# Editing a minibinder against adenosylmethionine decarboxylase

A cysteine near the end of a helix marks this site on bacterial adenosylmethionine decarboxylase. A lysine sits next to it, and the chain then turns through a short loop into a strand. This patch is the target of a 65-residue minibinder.

Target sequence: MGASIQPRTSSAPAAVKAKGFHVILDIAGVPAQVCEDDKGILDLLVRAATEAGTNVINSCRYHFGHNSPPGCTCFVMLDESHISAHSYADLGLLAIDVFTCGDTAESKADVITEIICKWLPDVDIRVSRLPRFVLPPGGA

Starting binder: GYEEFKRYAKELGILELKIGEEKDKVYLSFRYKEGYIRPYALDIVDNENLVEKIKEVIEEVAKSI

Folding the sequences together gives this model.
Amino acid sequence: MGASIQPRTSSAPAAVKAKGFHVILDIAGVPAQVCEDDKGILDLLVRAATEAGTNVINSCRYHFGHNSPPGCTCFVMLDESHISAHSYADLGLLAIDVFTCGDTAESKADVITEIICKWLPDVDIRVSRLPRFVLPPGGA
Amino acid sequence: GYEEFKRYAKELGILELKIGEEKDKVYLSFRYKEGYIRPYALDIVDNENLVEKIKEVIEEVAKSI
């Protein structure tokens, strides 16, 4: 019994390229004054997006007031995606998520991450990297 | 050069050290376990002082993990 007909699957090239790419940064050891600085954090995210070659459509920031734990939240709308940040000033924690799209999504997210790291030294960062919409090879 | 520092960091158990120089600073990024990074920035004062400071940071990171 020879193998005269191959199944269509298995040895195909790498899976279909991701449609987007997520980098999630869990940052600890952040000084409280940095966590509270919604303008400073937003300015950083906008600059990082611009330097990475993404297009900023809109952005907003909110410094938490009474009835909330201290900190801020920031959001940057990109024509492809978004970046967000949320801080916990009393715990020294800063959560950033970077979602980029397109053929260069991963490299753009890496540039944004590098800029954040240069901006905020002397901290601990957990980096999670999630390719989005990675589908099985075509055909079934 | 910086390759010697990267080798030294690996000898001490650090997974990866990235070093870059920009303006009057040296930026260090330590990957001390999968998915975990510690960034540092050092002011450039002089070459001998800078070399010793980089070694001290590498050793401190290695001891803290």

All structures and changes in binding described here come from computation, with nothing measured at the bench.

In the starting model, the binder's third strand runs alongside the target's strand. Backbone hydrogen bonds join binder Gly35, Ile37 and Pro39 to target Val127, Ile125 and Asp122, respectively. Each variant makes one edit to the binder and is compared with the parent sequence, meaning the best design up to that point.

## Leucine 12 to lysine

Leu12 sits in the binder's first helix and has no lasting contact with the target. Changing it to lysine is predicted to be harmless but no help, so the parent sequence stays. The lysine does not engage the target either.

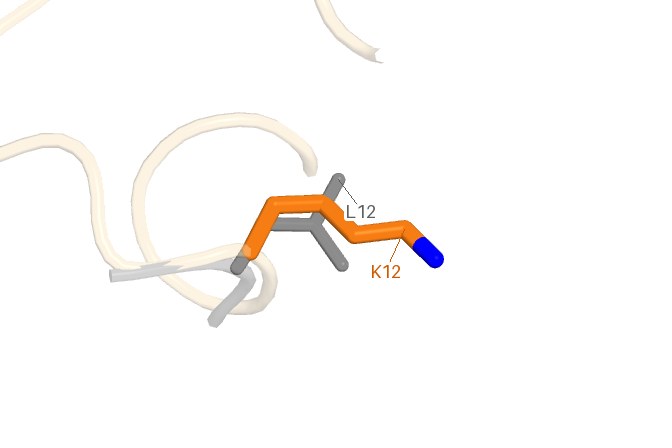
Leucine 12 to lysine, with no target residue near enough to draw; close-ups show the old side chain in gray, the new one in orange and target residues in blue. Here and below, any dashes link polar atoms that lie close in one sampled model; only those that persist from model to model count as bonds in the text.

## Arginine 38 to histidine

Arg38, on the binder's third strand, lies against target Asp124 and forms a salt bridge with it. The histidine variant is a far poorer predicted binder. It cannot be placed on the target with confidence, probably because histidine, shorter and mostly uncharged, is a weak partner for the aspartate.

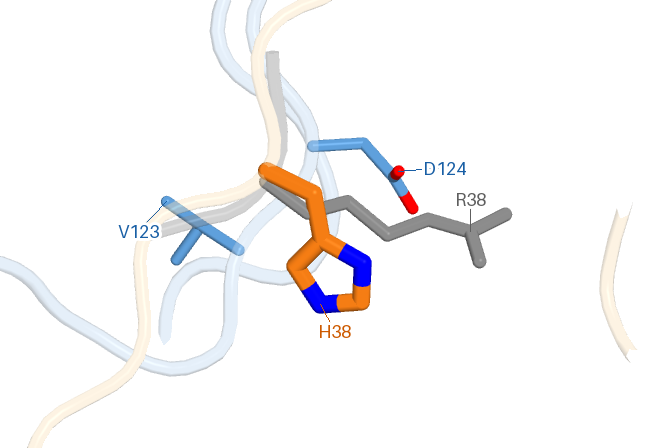
Arginine 38 to histidine, overlaid on the parent's pose beside target Val123 and Asp124.

## Arginine 38 to leucine

Here leucine replaces the arginine that pairs with target Asp124. The calculation strongly disfavors the edit, and no reliable binding arrangement emerges. Leucine can mimic the arginine's hydrocarbon stem, so the charged tip may be what is missing.

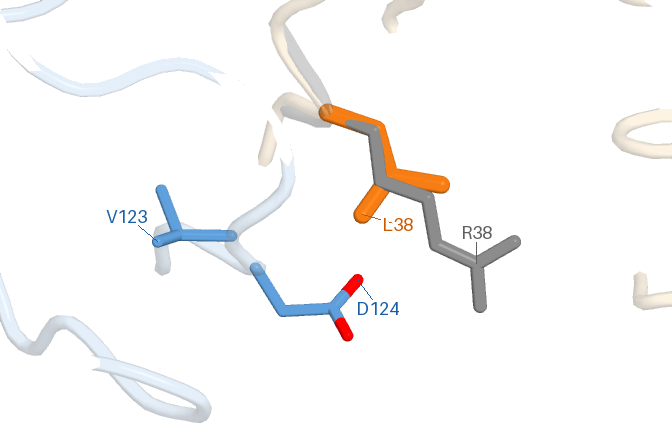
Arginine 38 to leucine, overlaid on the parent's pose beside target Val123 and Asp124.

## Tyrosine 27 to arginine

From the binder's second strand, Tyr27 rests against target Lys118. Arginine in its place is predicted to impair binding. It makes a hydrogen bond to the lysine's backbone, but binder Arg38 loses its packing against target Asp124, as does binder Pro39 against target Cys117 and Pro121. An aromatic ring likely suits the lysine better than another positive charge does.

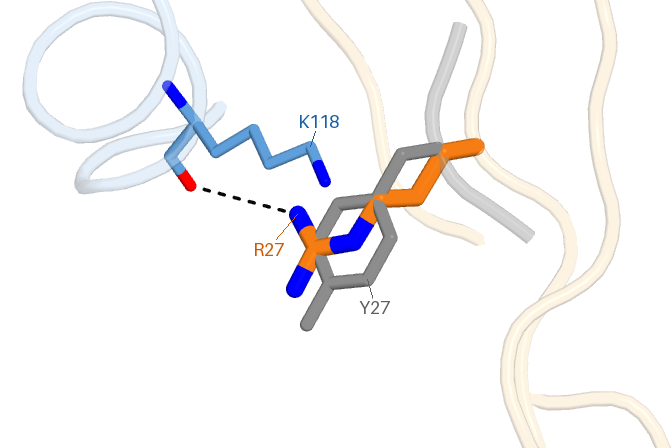
Tyrosine 27 to arginine, next to target Lys118.

## Alanine 41 to serine

Ala41, on the binder's third strand, nestles against target Pro121. With serine there, predicted binding is about the same, and the edit is not kept. The serine only grazes the proline, while binder Ile37 gains packing against target Ile125. These small shifts may cancel out.

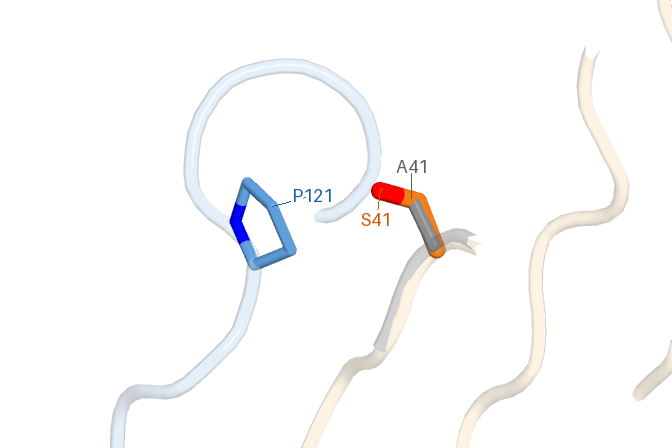
Alanine 41 to serine, next to target Pro121.

## Tyrosine 36 to valine

The binder's third strand also carries Tyr36, which leans on target Arg126. Substituting valine is predicted to be very harmful, and the binder's position becomes uncertain. Valine is generally comfortable in strands, so the likelier problem is the loss of a broad ring for the arginine to lie against.

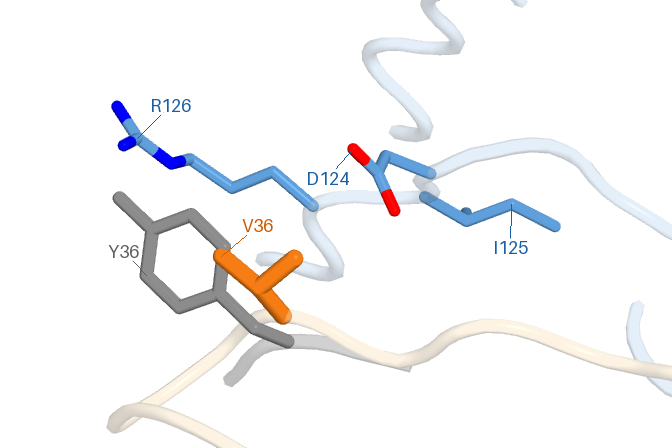
Tyrosine 36 to valine, with target Asp124, Ile125 and Arg126.

## Arginine 38 to threonine

This edit puts a small polar residue in place of the binder's salt-bridge partner for target Asp124. It is predicted to impair binding severely, leaving no trustworthy model of the complex. Histidine, leucine and threonine all lack arginine's combination of reach and positive charge, which could explain their shared result.

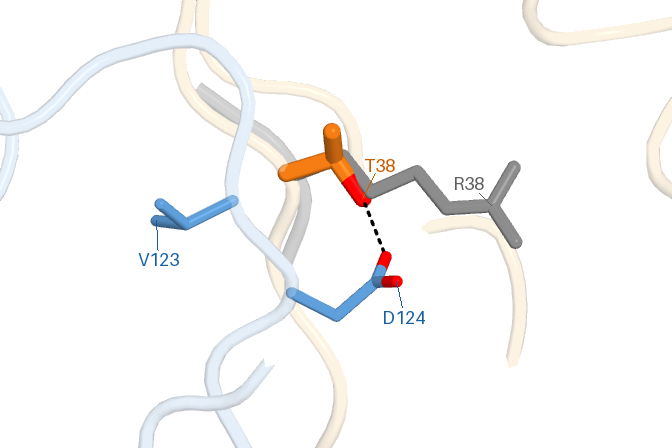
Arginine 38 to threonine, with target Val123 and Asp124.

## Glycine 20 to serine

Gly20 lies in the binder's first strand, without any consistent target contact. The serine variant is a better predicted binder and becomes the parent sequence. Ser20 just brushes target Lys118, which seems too little to explain the gain. Replacing a flexible glycine may also steady the strand.

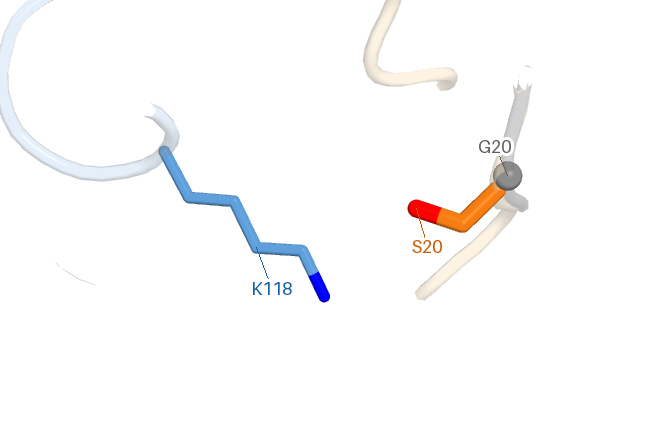
Glycine 20 to serine, near target Lys118.

## Serine 20 to proline

The new serine, in light contact with target Lys118, now changes to proline. This variant is heavily disfavored by the calculation. Pro20 skims target Glu114 and Lys118, and binder Tyr32 loses its packing against target Asp124. Unlike glycine and serine, proline has no backbone amide hydrogen to donate, so it may distort the binder's sheet.

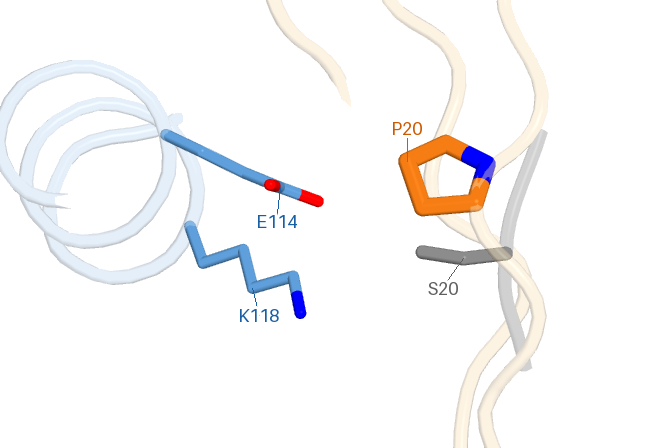
Serine 20 to proline, near target Glu114 and Lys118.

## Glutamate 34 to proline

Glu34 occupies the loop before the binder's third strand and has no stable partner on the target. Proline here is neutral in the calculation and is not carried forward. It makes no lasting contact either, and the loop presumably accommodates its rigid ring.

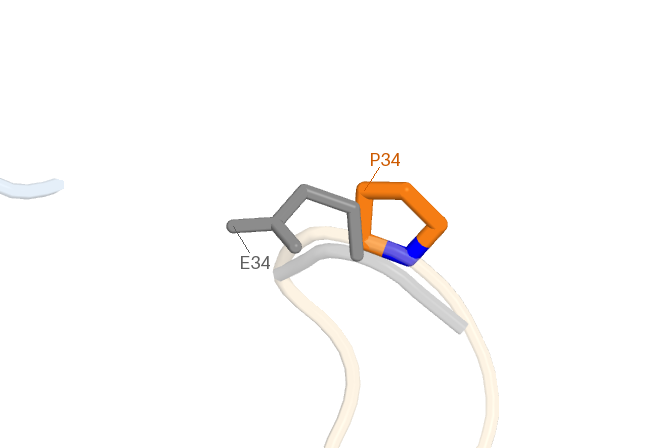
Glutamate 34 to proline, with no target residue close enough to show.

## Proline 39 to valine

Pro39, in the binder's third strand, tucks among target Cys117, Pro121, Val123 and Ile125, with its backbone bonded to Asp122. Valine makes a much poorer predicted binder. It keeps the hydrogen bond and the contacts with Cys117 and Pro121, but loses those with Val123 and Ile125. Binder Ser20 gains a hydrogen bond to target Lys118, while binder Tyr32 no longer presses against target Asp124. Since valine is also nonpolar, proline's shape appears to matter.

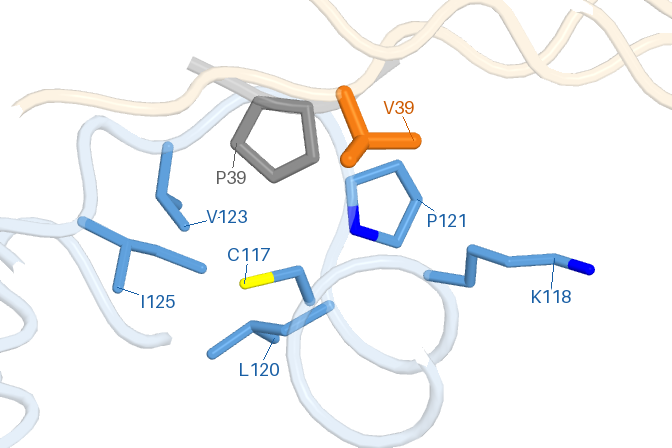
Proline 39 to valine, among target residues including Cys117, Pro121, Val123 and Ile125.

## Tyrosine 36 to lysine

Lysine replaces the binder ring that lies against target Arg126. The edit is predicted to do great harm, and the binder finds no convincing placement. As with valine, the aromatic surface is gone, and lysine's charge may also repel the arginine.

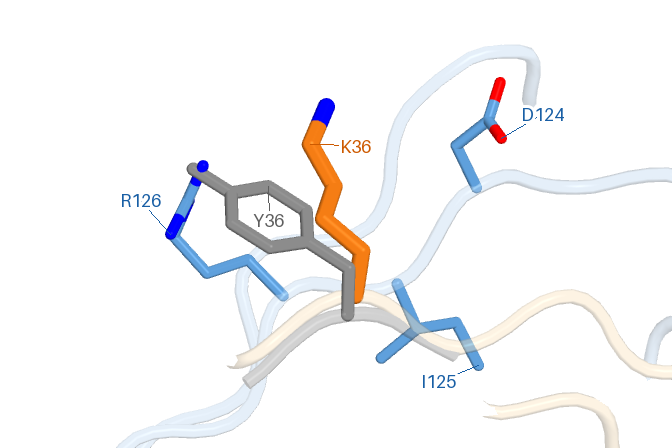
Tyrosine 36 to lysine, with target Asp124, Ile125 and Arg126.

## Proline 39 to serine

Serine takes the proline's place among target Cys117, Pro121, Val123 and Ile125. The result is a far poorer predicted binder, with no dependable docking geometry. Serine offers neither proline's shape nor its nonpolar surface, and this patch probably rewards both.

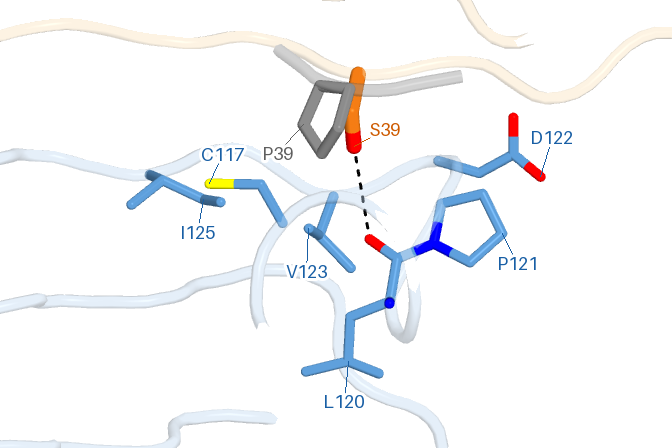
Proline 39 to serine, among target residues including Cys117, Pro121, Val123 and Ile125.

## Isoleucine 37 to aspartate

Ile37, in the binder's third strand, bonds through its backbone to target Ile125 and sets its side chain against Val127. Aspartate is predicted to impair binding sharply, and the model cannot settle on a complex. A charge beside nonpolar residues is likely costly, and aspartate's low preference for strands may weaken the backbone pairing too.

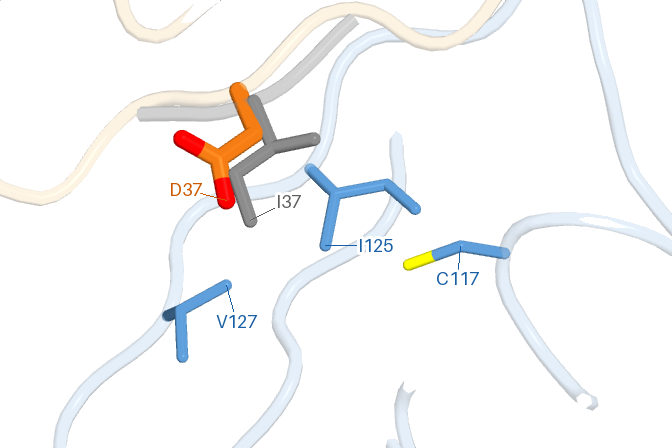
Isoleucine 37 to aspartate, with target Cys117, Ile125 and Val127.

## Phenylalanine 30 to leucine

Phe30 belongs to the binder's second strand and makes no sustained contact with the target. The calculation favors leucine, which joins Ser20 in the parent sequence. Leu30 does not engage the target either, so the contacts do not explain the gain. A subtle adjustment within the binder's own fold is one possibility.

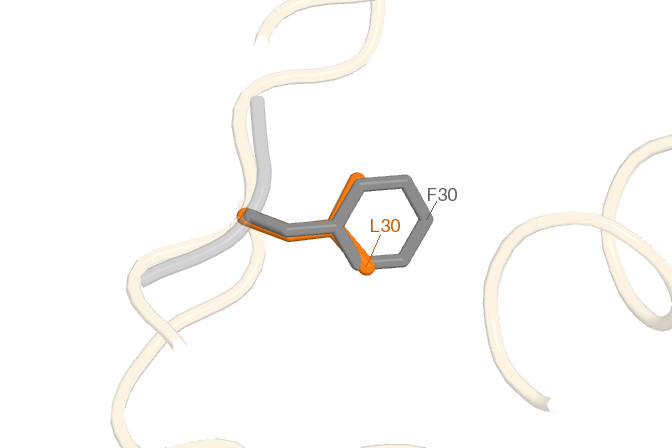
Phenylalanine 30 to leucine, with no target residue in drawing range.

## Leucine 12 to lysine, with Ser20 and Leu30

Helical Leu12, still without a regular target contact, changes to lysine in the updated parent sequence. Predicted binding is again essentially unchanged, and leucine stays. Lys12 picks up no contact, consistent with a position outside the interface.

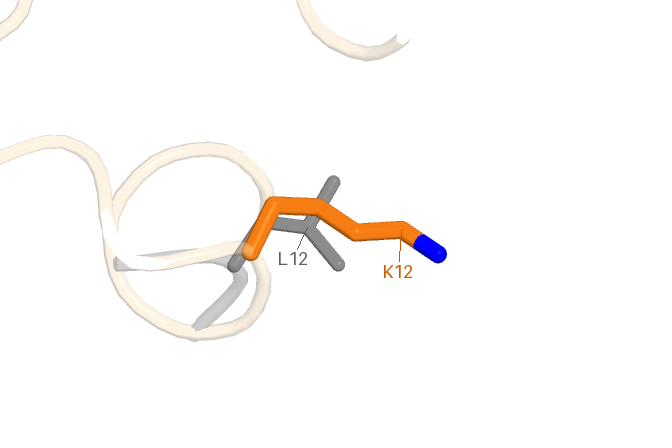
Leucine 12 to lysine, with no target residue near enough to appear.

## Serine 29 to methionine

Ser29, on the binder's second strand, has no persistent contact with the target. Methionine is predicted to be neither helpful nor harmful, and it is not adopted. Its longer side chain does reach target Cys117, showing that an added contact need not improve a prediction.

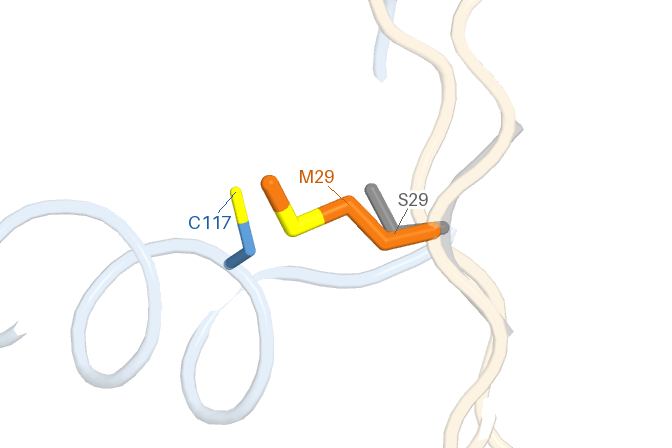
Serine 29 to methionine, next to target Cys117.

## The resulting design

The best design overall carries glycine 20 to serine and phenylalanine 30 to leucine. It is a far better predicted binder than the starting design, and its interface is modelled with confidence.

Final sequence: GYEEFKRYAKELGILELKISEEKDKVYLSLRYKEGYIRPYALDIVDNENLVEKIKEVIEEVAKSI

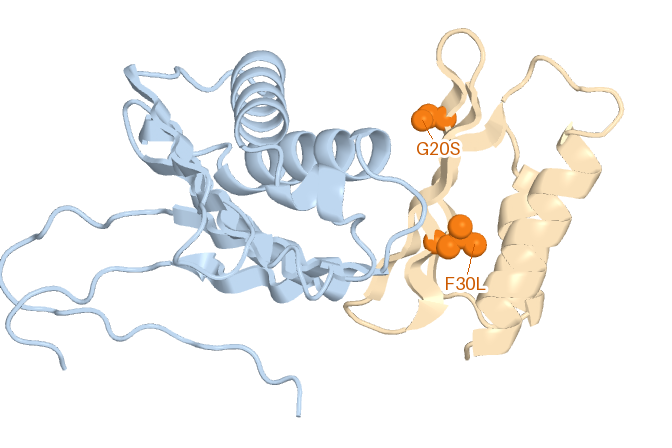
The final complex, with the target in pale blue, the binder in pale orange and the side chains that differ from the start as orange spheres.

## What this target wants from a binder

The predictions favor a binder strand that pairs with the target's backbone and matches each neighboring side chain. That means an aromatic Tyr36 against target Arg126, a nonpolar Ile37 against target Val127, a long, positive Arg38 at target Asp124, and a compact Pro39 in the patch around target Cys117. Every replacement tried at these positions is strongly disfavored.

Around that strand, the favored design keeps binder Tyr27 against target Lys118, binder Glu22 in a salt bridge with the same lysine, and binder Tyr32 hydrogen-bonded to target Asp124. Either alanine or serine serves at binder position 41. The predicted gains come from Ser20 and Leu30, in supporting strands with little or no target contact of their own.

The calculations argue against proline at binder position 20, positive charges in place of the rings at 27 and 36, a negative charge at 37, shorter neutral side chains at 38, and giving up the proline at 39.